Reading a nanobody's grip on the target protein EBT20_06900

What does a binder meet when it settles on EBT20_06900, a UPF0260 protein from Alphaproteobacteria? The patch covered here starts on a strand, R33, L34, E35 and D36, turns through a loop at A37, D38 and D39, and comes back along G40 and I42. Beside it lie R50, the loop V69, P70 and G71, and a helical stretch with E129, V134, E135, Y137 and E138. So the surface is rich in acids, broken by a few greasy spots and a lone arginine, R50. Everything below, structures and outcomes alike, is computed; nothing has been measured in an assay.

Target sequence: MPDAFWENSDLNQLTDAEWESLCDNCGRCCLIRLEDADDGEIYTTNIVCREYDQKNGRCGCYETREEKVPGCIKLTPQNILEETWIPITCAYRRLAEGRGLAFWHPLVGGEEQKIAQEDMSIIGKVVSERDVKVEDYEDHVIYWADMEPA

The binder is a nanobody, numbered here straight along its chain, so the numbers differ from the usual antibody schemes.

Starting binder sequence: DVQLVESGGGLVQPGGSLRLSCAASGRSSSSAFHGWFRQAPGKEREFVVAIYTDGTTYDAVSLEGRFTISRDNAKNTVYLQINSLRPEDTAVYYCASSHFTVVGNFYRAENWAYWGQGTLVTVSS

Folding the sequences together gives this model.
Amino acid sequence: MPDAFWENSDLNQLTDAEWESLCDNCGRCCLIRLEDADDGEIYTTNIVCREYDQKNGRCGCYETREEKVPGCIKLTPQNILEETWIPITCAYRRLAEGRGLAFWHPLVGGEEQKIAQEDMSIIGKVVSERDVKVEDYEDHVIYWADMEPA
Amino acid sequence: DVQLVESGGGLVQPGGSLRLSCAASGRSSSSAFHGWFRQAPGKEREFVVAIYTDGTTYDAVSLEGRFTISRDNAKNTVYLQINSLRPEDTAVYYCASSHFTVVGNFYRAENWAYWGQGTLVTVSS
């Protein structure tokens, strides 16, 4: 069988199209994270970026995300391991760490992978930044976004 | 519940310096993130500087390092030192604070929970 382009490849050698195709659109990197002033710990919330398109399950401004959302970072092969906030389930992080694409990833599976992918998606589990006051953000801290399926 | 009161604004000459103070009350001493924003007439409120609990500071690159934030935890006060003042620095300056900061996006005013009433700085020709 021919090797998939993400297997045994230097990530720096991927085309832009290949690199972009690795995102499974789970949405977890679009969750608002808080740094607690008391202990410096990072907490993930169920609040999703105001530009996230919950109806379609993807970023609503993907091509212009860095311009439209201050603090949104385009992930590259060069910066992926330096961004400590990236969810452990992210396809880019998994590949950079040598863990391969997960079984729920669209490029790996058939229809059964779609079911697993929906369980990994933030759809139905979040509220928009547009609907939450900043003083209430700490009430939205969650722990499920950093977990992999058993 | 944090209350913030700015002071130290006024009329200054171009090239001068000014130090603004922000007195915090409530439980907002060393355990809070602090920042300064400003709003010129007819403009949106814009980020100036921030200071984290560990003392790390961030400033708007466009301000060319002329703005320095510091804090005195014993006095529960945050300062903004403004040097080499220019007419375009004329604005209302606001102190802001939060017990959490939004990671990667503290530049947006809507991500800060507590605000002072503002102090006017006017730089005349």

How does this starting design hold on? In the model, its long third loop does most of the work. The backbones of H99, T101 and V103 pair with those of A37, E35 and R33, like an added strand. F100 lies against L34, D36 and E138, V102 reaches I32 and Y137, and R108 forms a salt bridge with E129. The first loop adds S31 and F33, and the second adds Y52 and T53, all near E35 to D38. Each variant below is made from the best design so far and compared with it.

Begin in the first loop. S31 hydrogen-bonds to the target's D38, and its neighbor A32 just brushes A37. What happens with S31->L and A32->V together? The calculation predicts a large loss, and the starting design stays the best so far. The model finds no settled placement for either new side chain, so there are no new contacts to read. A likely reason is that leucine, being greasy, cannot replace serine's hydrogen bond to an acid, though the pair doesn't show how much each swap costs.

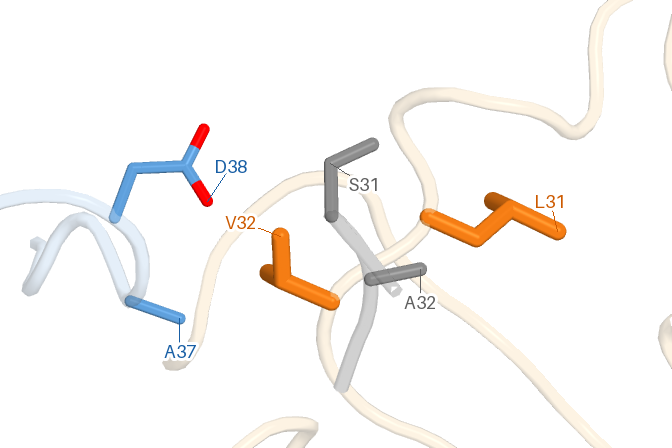
Close-up of S31->L and A32->V near target residues A37 and D38, with the old side chains gray, the new ones orange and the target's residues blue. In every panel, a dashed line is a polar contact in that particular model; the discussion ignores those that don't recur across predictions.

Now the third loop. H99 and T101 both pair through their backbones, with A37 and E35, and T101's side chain also rests on E35. Does it matter if the side chains become greasier, with H99->F and T101->V? Hardly: predicted affinity is about the same, and the best design so far is unchanged. Both backbone pairings survive in the model, while N105 elsewhere loses its hydrogen bond to the backbone of P70. Perhaps the backbone counts for more than the side chain at these two positions.

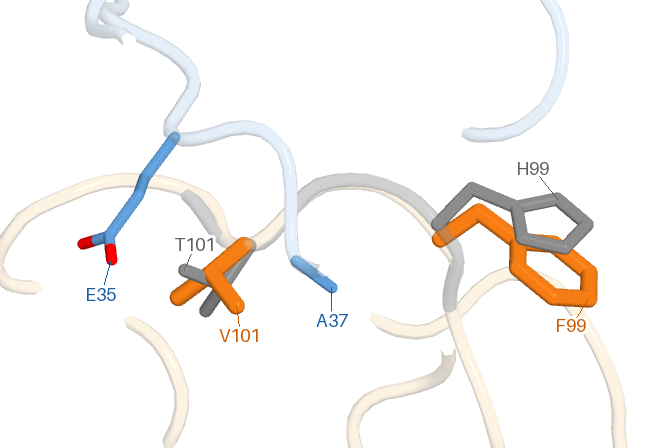
Close-up of H99->F and T101->V beside target residues E35 and A37.

What of two small residues at the edges? A32 brushes A37, and G104, in the third loop, lightly touches P70 and G71. The next variant makes the first smaller and the second much larger: A32->G and G104->Q. It is predicted to bind worse, and is not carried forward. Neither new residue gets a confident position, so the contacts don't explain the result. Glutamine's bulk in a tight spot is one possible cause, but the swaps were not tested apart.

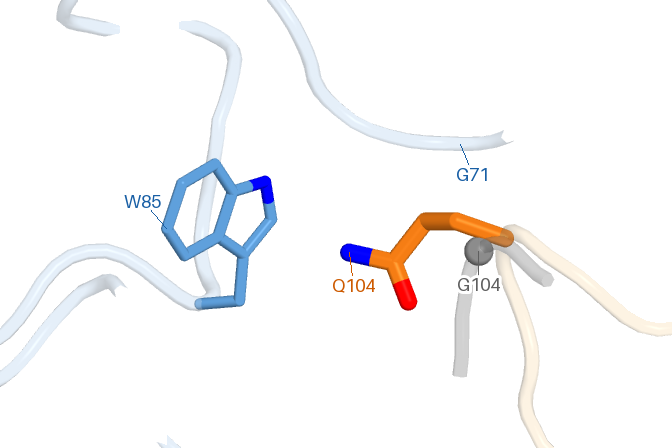
Close-up of G104->Q, with the variant laid onto the earlier design's pose, near target residues G71 and W85.

How much do the aromatic rings contribute? Y52, in the second loop, sits against E35, and F100 covers L34, D36 and E138. Replace both with the smallest residue, Y52->G and F100->G, and the calculation disfavors the variant heavily. The best design so far stands. No reliable placement remains for either glycine. The plain inference is that removing two large side chains strips away contact surface, without saying which ring matters more.

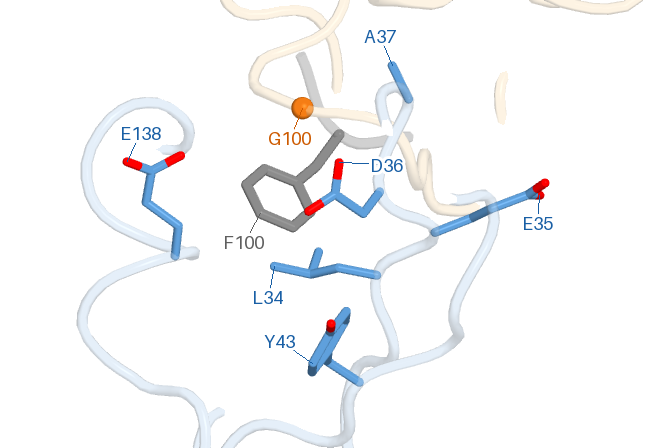
Close-up of F100->G, with the variant laid onto the earlier design's pose, near target residues L34, E35, D36, A37, Y43 and E138.

Suppose the ring at 100 is kept and only given a hydroxyl: F100->Y, joined by T101->S. The old F100 touches L34, D36 and E138; the old T101 pairs with E35 by backbone and rests on it. Is that gentler pair tolerated? It is, with no clear predicted change, so the best design so far remains as it was. Y100 keeps all of the phenylalanine's contacts and S101 keeps the backbone pairing. Around them, E110 gains a salt bridge with R50, while N105 loses its bond to P70. Similar shape probably explains the similar result.

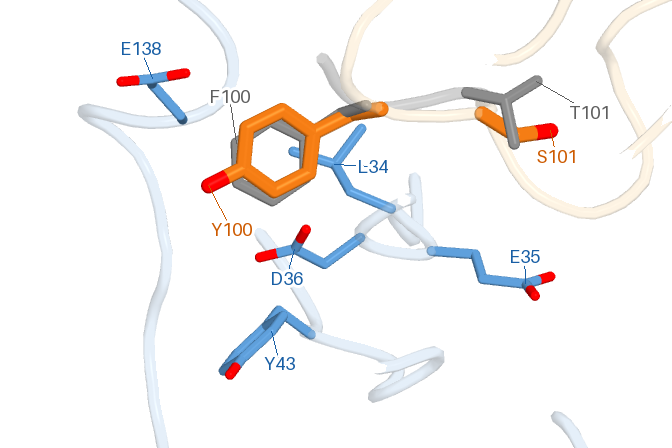
Close-up of F100->Y and T101->S near target residues L34, E35, D36, Y43 and E138.

With so many acids on the target, what does positive charge do? This variant carries Y52->R, where the tyrosine sat against E35, and N105->R, where the asparagine's side chain bonded to the backbone of P70. The result is a predicted gain, and this variant becomes the best design so far. R52 now forms a salt bridge with E35 and rests on A37. R105 keeps the bond to P70's backbone, lies against P70 and adds a salt bridge with E129, despite sitting near the like-charged R50. Opposite charges meeting is the likely reason, though the two arginines share the credit.

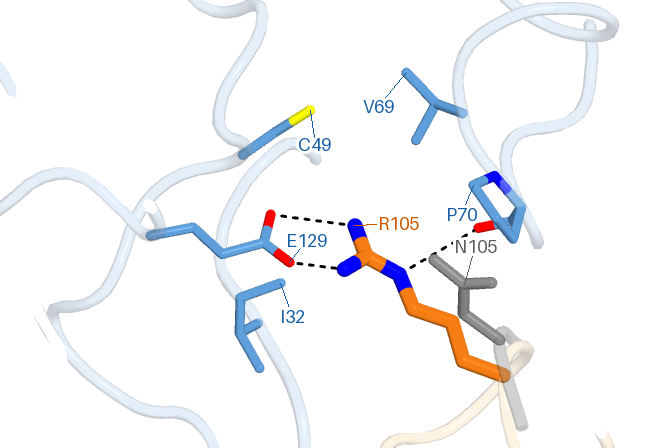
Close-up of N105->R near target residues I32, C49, V69, P70 and E129.

Further along the third loop, Y107 has no steady contact with the target, and A113 touches E135. What do Y107->D and A113->L do together? The variant outperforms its parent in silico and is carried forward as the best design so far. D107 still touches nothing steadily, while L113 reaches V134 as well as E135. Nearby, H99 gains a hydrogen bond to E138, and F100 shifts its contact from D36 to V134. A larger greasy side chain meeting a valine fits the gain, but D107 cannot be ruled out as a contributor.

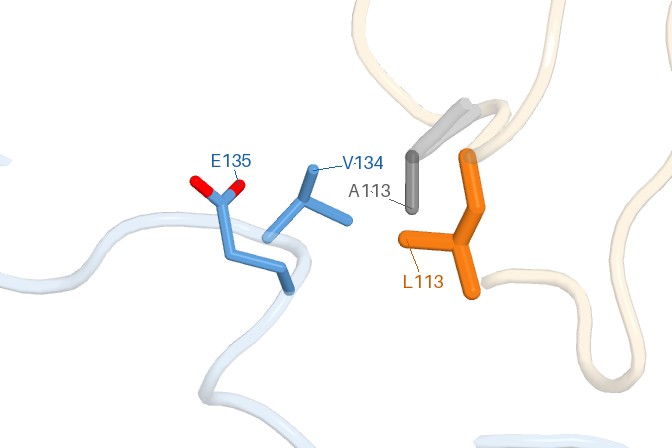
Close-up of A113->L beside target residues V134 and E135.

Can the design now spare its ring at 100 and its arginine at 105? F100 lies against L34, V134, Y137 and E138; R105 holds P70 and the salt bridge with E129. The variant takes F100->G and R105->A. Predicted affinity is lower, and the best design so far keeps its place. The whole pose shifts: G100 pairs with E35 by backbone, A105 makes a backbone hydrogen bond to E129, and F33 lets go of E35, D36 and A37. New contacts from R27, S29 and S30 don't make up for it. Losing a large ring and a charge together probably loosens the fit.

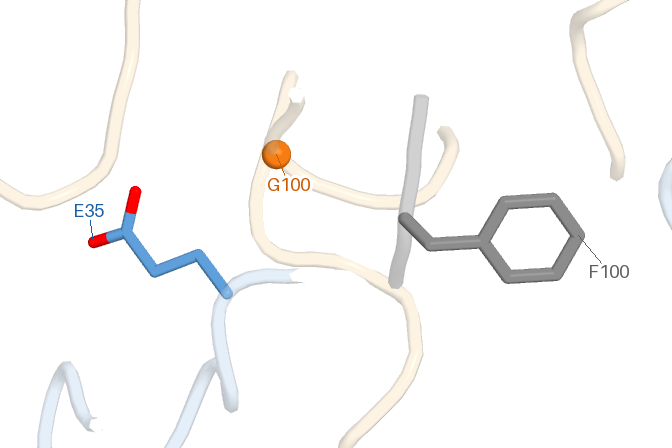
Close-up of F100->G beside target residue E35, with the old binder laid onto the new pose.

Next come the two valines at the middle of the loop. V102 touches I32 and Y137; V103 pairs with R33 by backbone and rests on R33, L34 and I42. Would bigger aromatics, V102->Y and V103->W, cover more? The calculation says no, by a wide margin, and the variant is dropped. Neither aromatic settles into a confident position. Their size is the natural suspect, since both valines already sit close against the target.

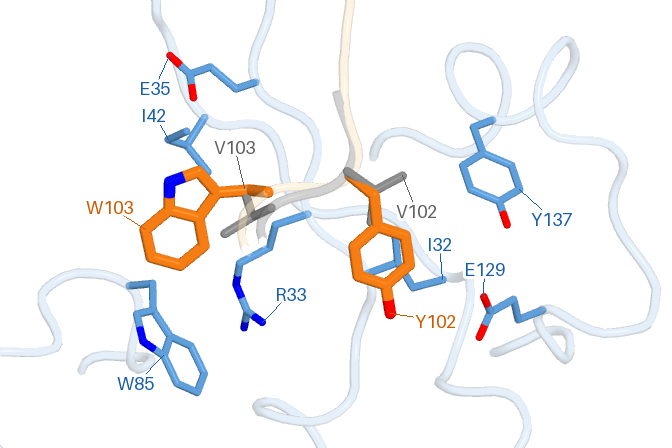
Close-up of V102->Y and V103->W near target residues I32, R33, E35, I42, W85, E129 and Y137.

If arginine works at 52 and 105, might it work at 100? Here F100->R replaces the ring that lies against L34, V134, Y137 and E138, and G104->N changes the glycine brushing P70 and G71. The variant is predicted to bind worse, so the best design so far is kept. Yet R100 does form a salt bridge with E138 and bonds to the backbone of V134, and N104 touches G71 and W85. What goes missing includes the contact with Y137, and R105's with P70. A charge seems a poor stand-in for a greasy ring here, though N104 may share the blame.

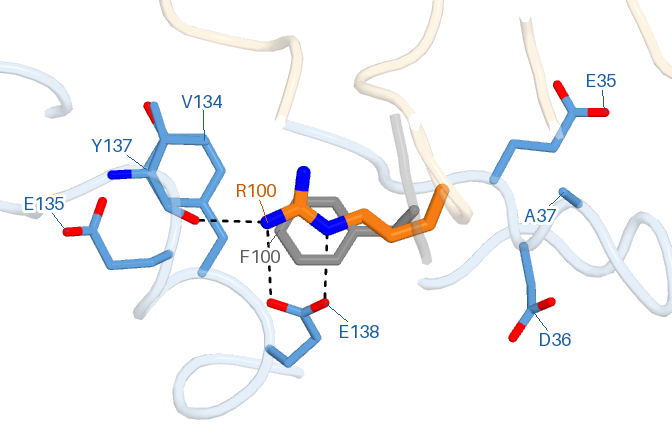
Close-up of F100->R near target residues E35, D36, A37, V134, E135, Y137 and E138.

And arginine at 113, where L113 rests on V134 and E135? The swap L113->R comes with G104->S, at the glycine near P70 and G71. Again the modelled affinity falls, and the best design so far holds. R113 still touches E135 but not V134, S104 touches G71, and H99 loses its contacts with E138. A charged side chain is likely to suit V134 less well than leucine does, but the serine could also contribute.

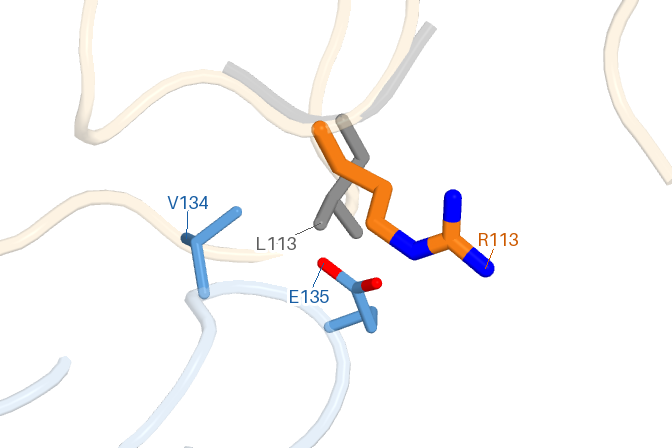
Close-up of L113->R beside target residues V134 and E135.

What if 113 goes back to its original alanine? This variant has L113->A, giving up V134 and E135, and H99->F, at a histidine that pairs with A37 by backbone and bonds to E138. It underperforms in silico and is set aside. F99 keeps the backbone pairing but not E138, A113 has no steady contact, and F100 moves from V134 back to D36. Less greasy surface near V134 is a reasonable explanation, with the lost histidine contact as another.

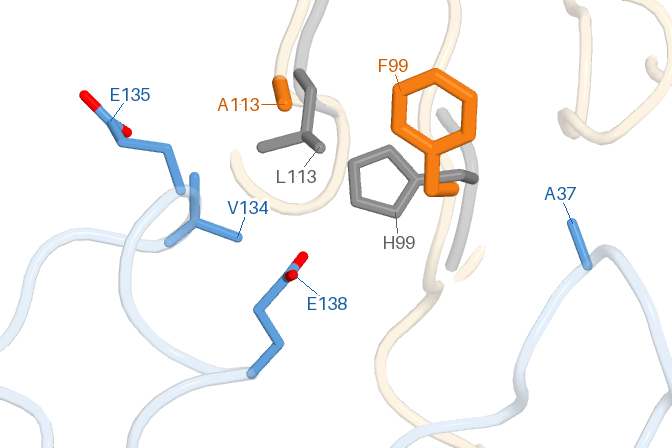
Close-up of H99->F and L113->A near target residues A37, V134, E135 and E138.

Return to tyrosine at 100, this time with a charged neighbor: F100->Y and T101->K. The old F100 lies against L34, V134, Y137 and E138, and T101 pairs with E35 by backbone. Does a lysine facing an acid help? The variant is disfavored by the calculation, and the best design so far stays. On paper the contacts look richer: Y100 keeps its neighbors and bonds to V134's backbone, and K101 makes a salt bridge with E35. But H99 loses E138 and T53 loses A37. The gained contacts don't explain the loss; perhaps they cost too much nearby.

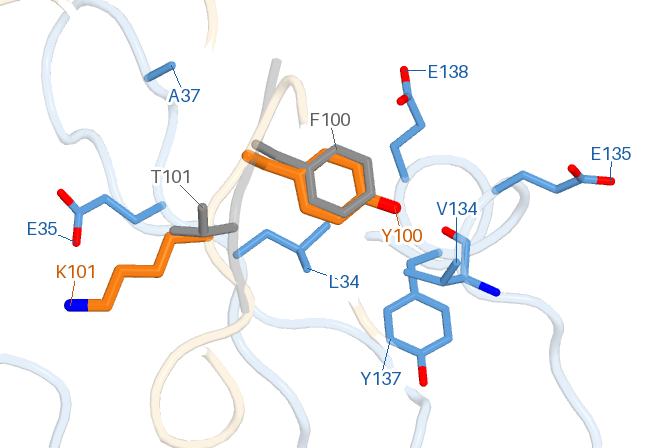
Close-up of F100->Y and T101->K near target residues L34, E35, A37, V134, E135, Y137 and E138.

Near the end of the loop, N111 just brushes V134 and Y137, while V102 touches I32 and Y137. Consider V102->I, a slight enlargement, with N111->R, a new positive charge. The predicted loss is large, and nothing is carried forward. I102 keeps the valine's contacts. R111 forms a salt bridge with E129 but sits close to the like-charged R50, and R105 gives up P70. Crowded positive charge is one plausible reason, though the isoleucine isn't cleared.

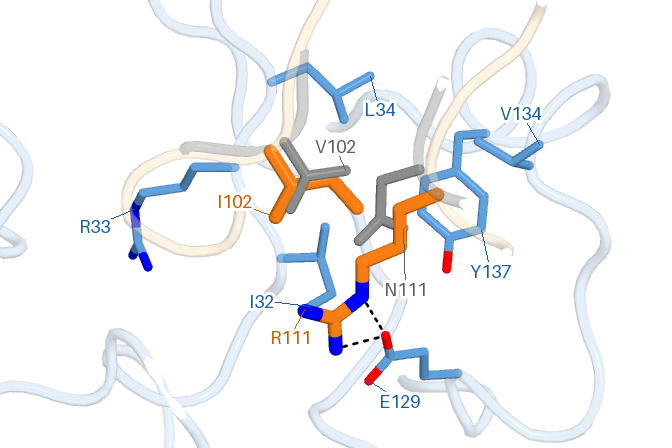
Close-up of V102->I and N111->R near target residues I32, R33, L34, E129, V134 and Y137.

What about an aromatic at 111 instead? The swap N111->Y replaces the asparagine that brushes V134 and Y137, and F106->R replaces a phenylalanine with no steady target contact. This variant is favored by the calculation and becomes the best design so far. Y111 lies against V134 and Y137 and hydrogen-bonds to E129, while R106 forms a salt bridge with E35. V102 and V103 each lose a contact, with I32 and L34. A ring against greasy neighbors and a charge facing an acid both suit this surface, and the two can't be separated.

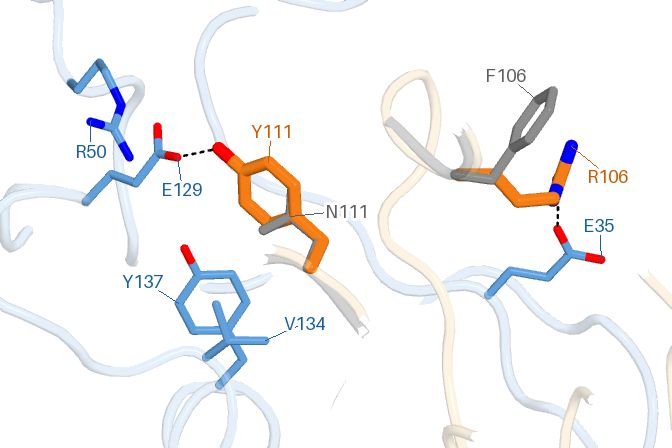
Close-up of F106->R and N111->Y near target residues E35, R50, E129, V134 and Y137.

Does Y111 need its hydroxyl, which can hydrogen-bond to E129? Test Y111->F, together with S31->T, where the serine bonds to D38. Predicted affinity barely moves, so the best design so far is unchanged. F111 still rests on V134 and Y137 without the bond to E129, and T31 only grazes A37 and D38. Perhaps the ring matters more than the hydroxyl, although one swap could be hiding the effect of the other.

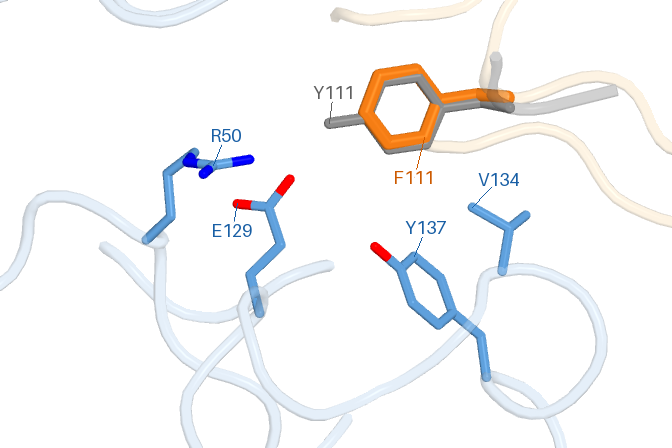
Close-up of Y111->F near target residues R50, E129, V134 and Y137.

So which design finishes as the overall best? It is the one that gained R106 and Y111, on top of R52, R105, D107 and L113. Against the starting design, its predicted gain is large, and its modelled interface is confident.

Final binder sequence: DVQLVESGGGLVQPGGSLRLSCAASGRSSSSAFHGWFRQAPGKEREFVVAIRTDGTTYDAVSLEGRFTISRDNAKNTVYLQINSLRPEDTAVYYCASSHFTVVGRRDRAEYWLYWGQGTLVTVSS

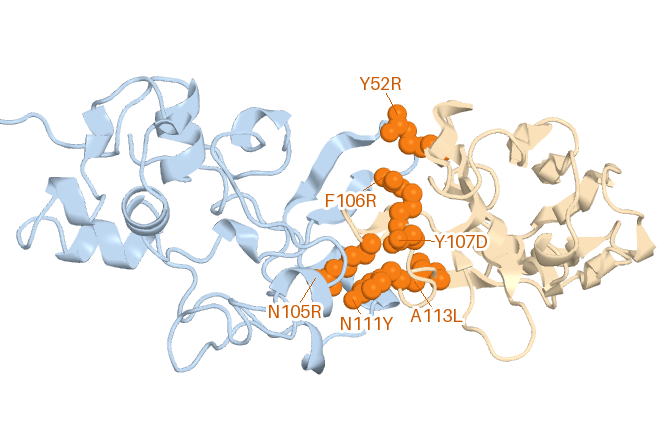
The whole final complex, with the target in pale blue, the binder in pale orange and the side chains that differ from the start as orange spheres.

What, then, does this target want from a binder? The predictions favor a third loop whose backbone pairs with R33, E35 and A37, with compact valines at 102 and 103; the large aromatics tried there together fare very badly. At 100 they favor an aromatic ring over L34, V134, Y137 and E138: every variant with glycine or arginine there does worse, always alongside another swap, while tyrosine is neutral in one pairing and worse in another, beside K101.

Positive charge helps where it meets the acids, as R52 and R106 do at E35 and R105 at E129, but each arrived with a partner swap. It isn't welcome everywhere: variants with arginine at 100, 111 or 113 all lose, even where a salt bridge forms. Near V134, the predictions favor leucine at 113 and an aromatic at 111. In the first loop, a small polar residue at 31 looks safer than a greasy one. Glycine at 104 is best left alone, since glutamine, asparagine and serine each appear only in variants that do worse, though never by themselves. The broad lesson is to match charge to the acids, greasy surface to the greasy spots, and to keep bulk out of the tight middle.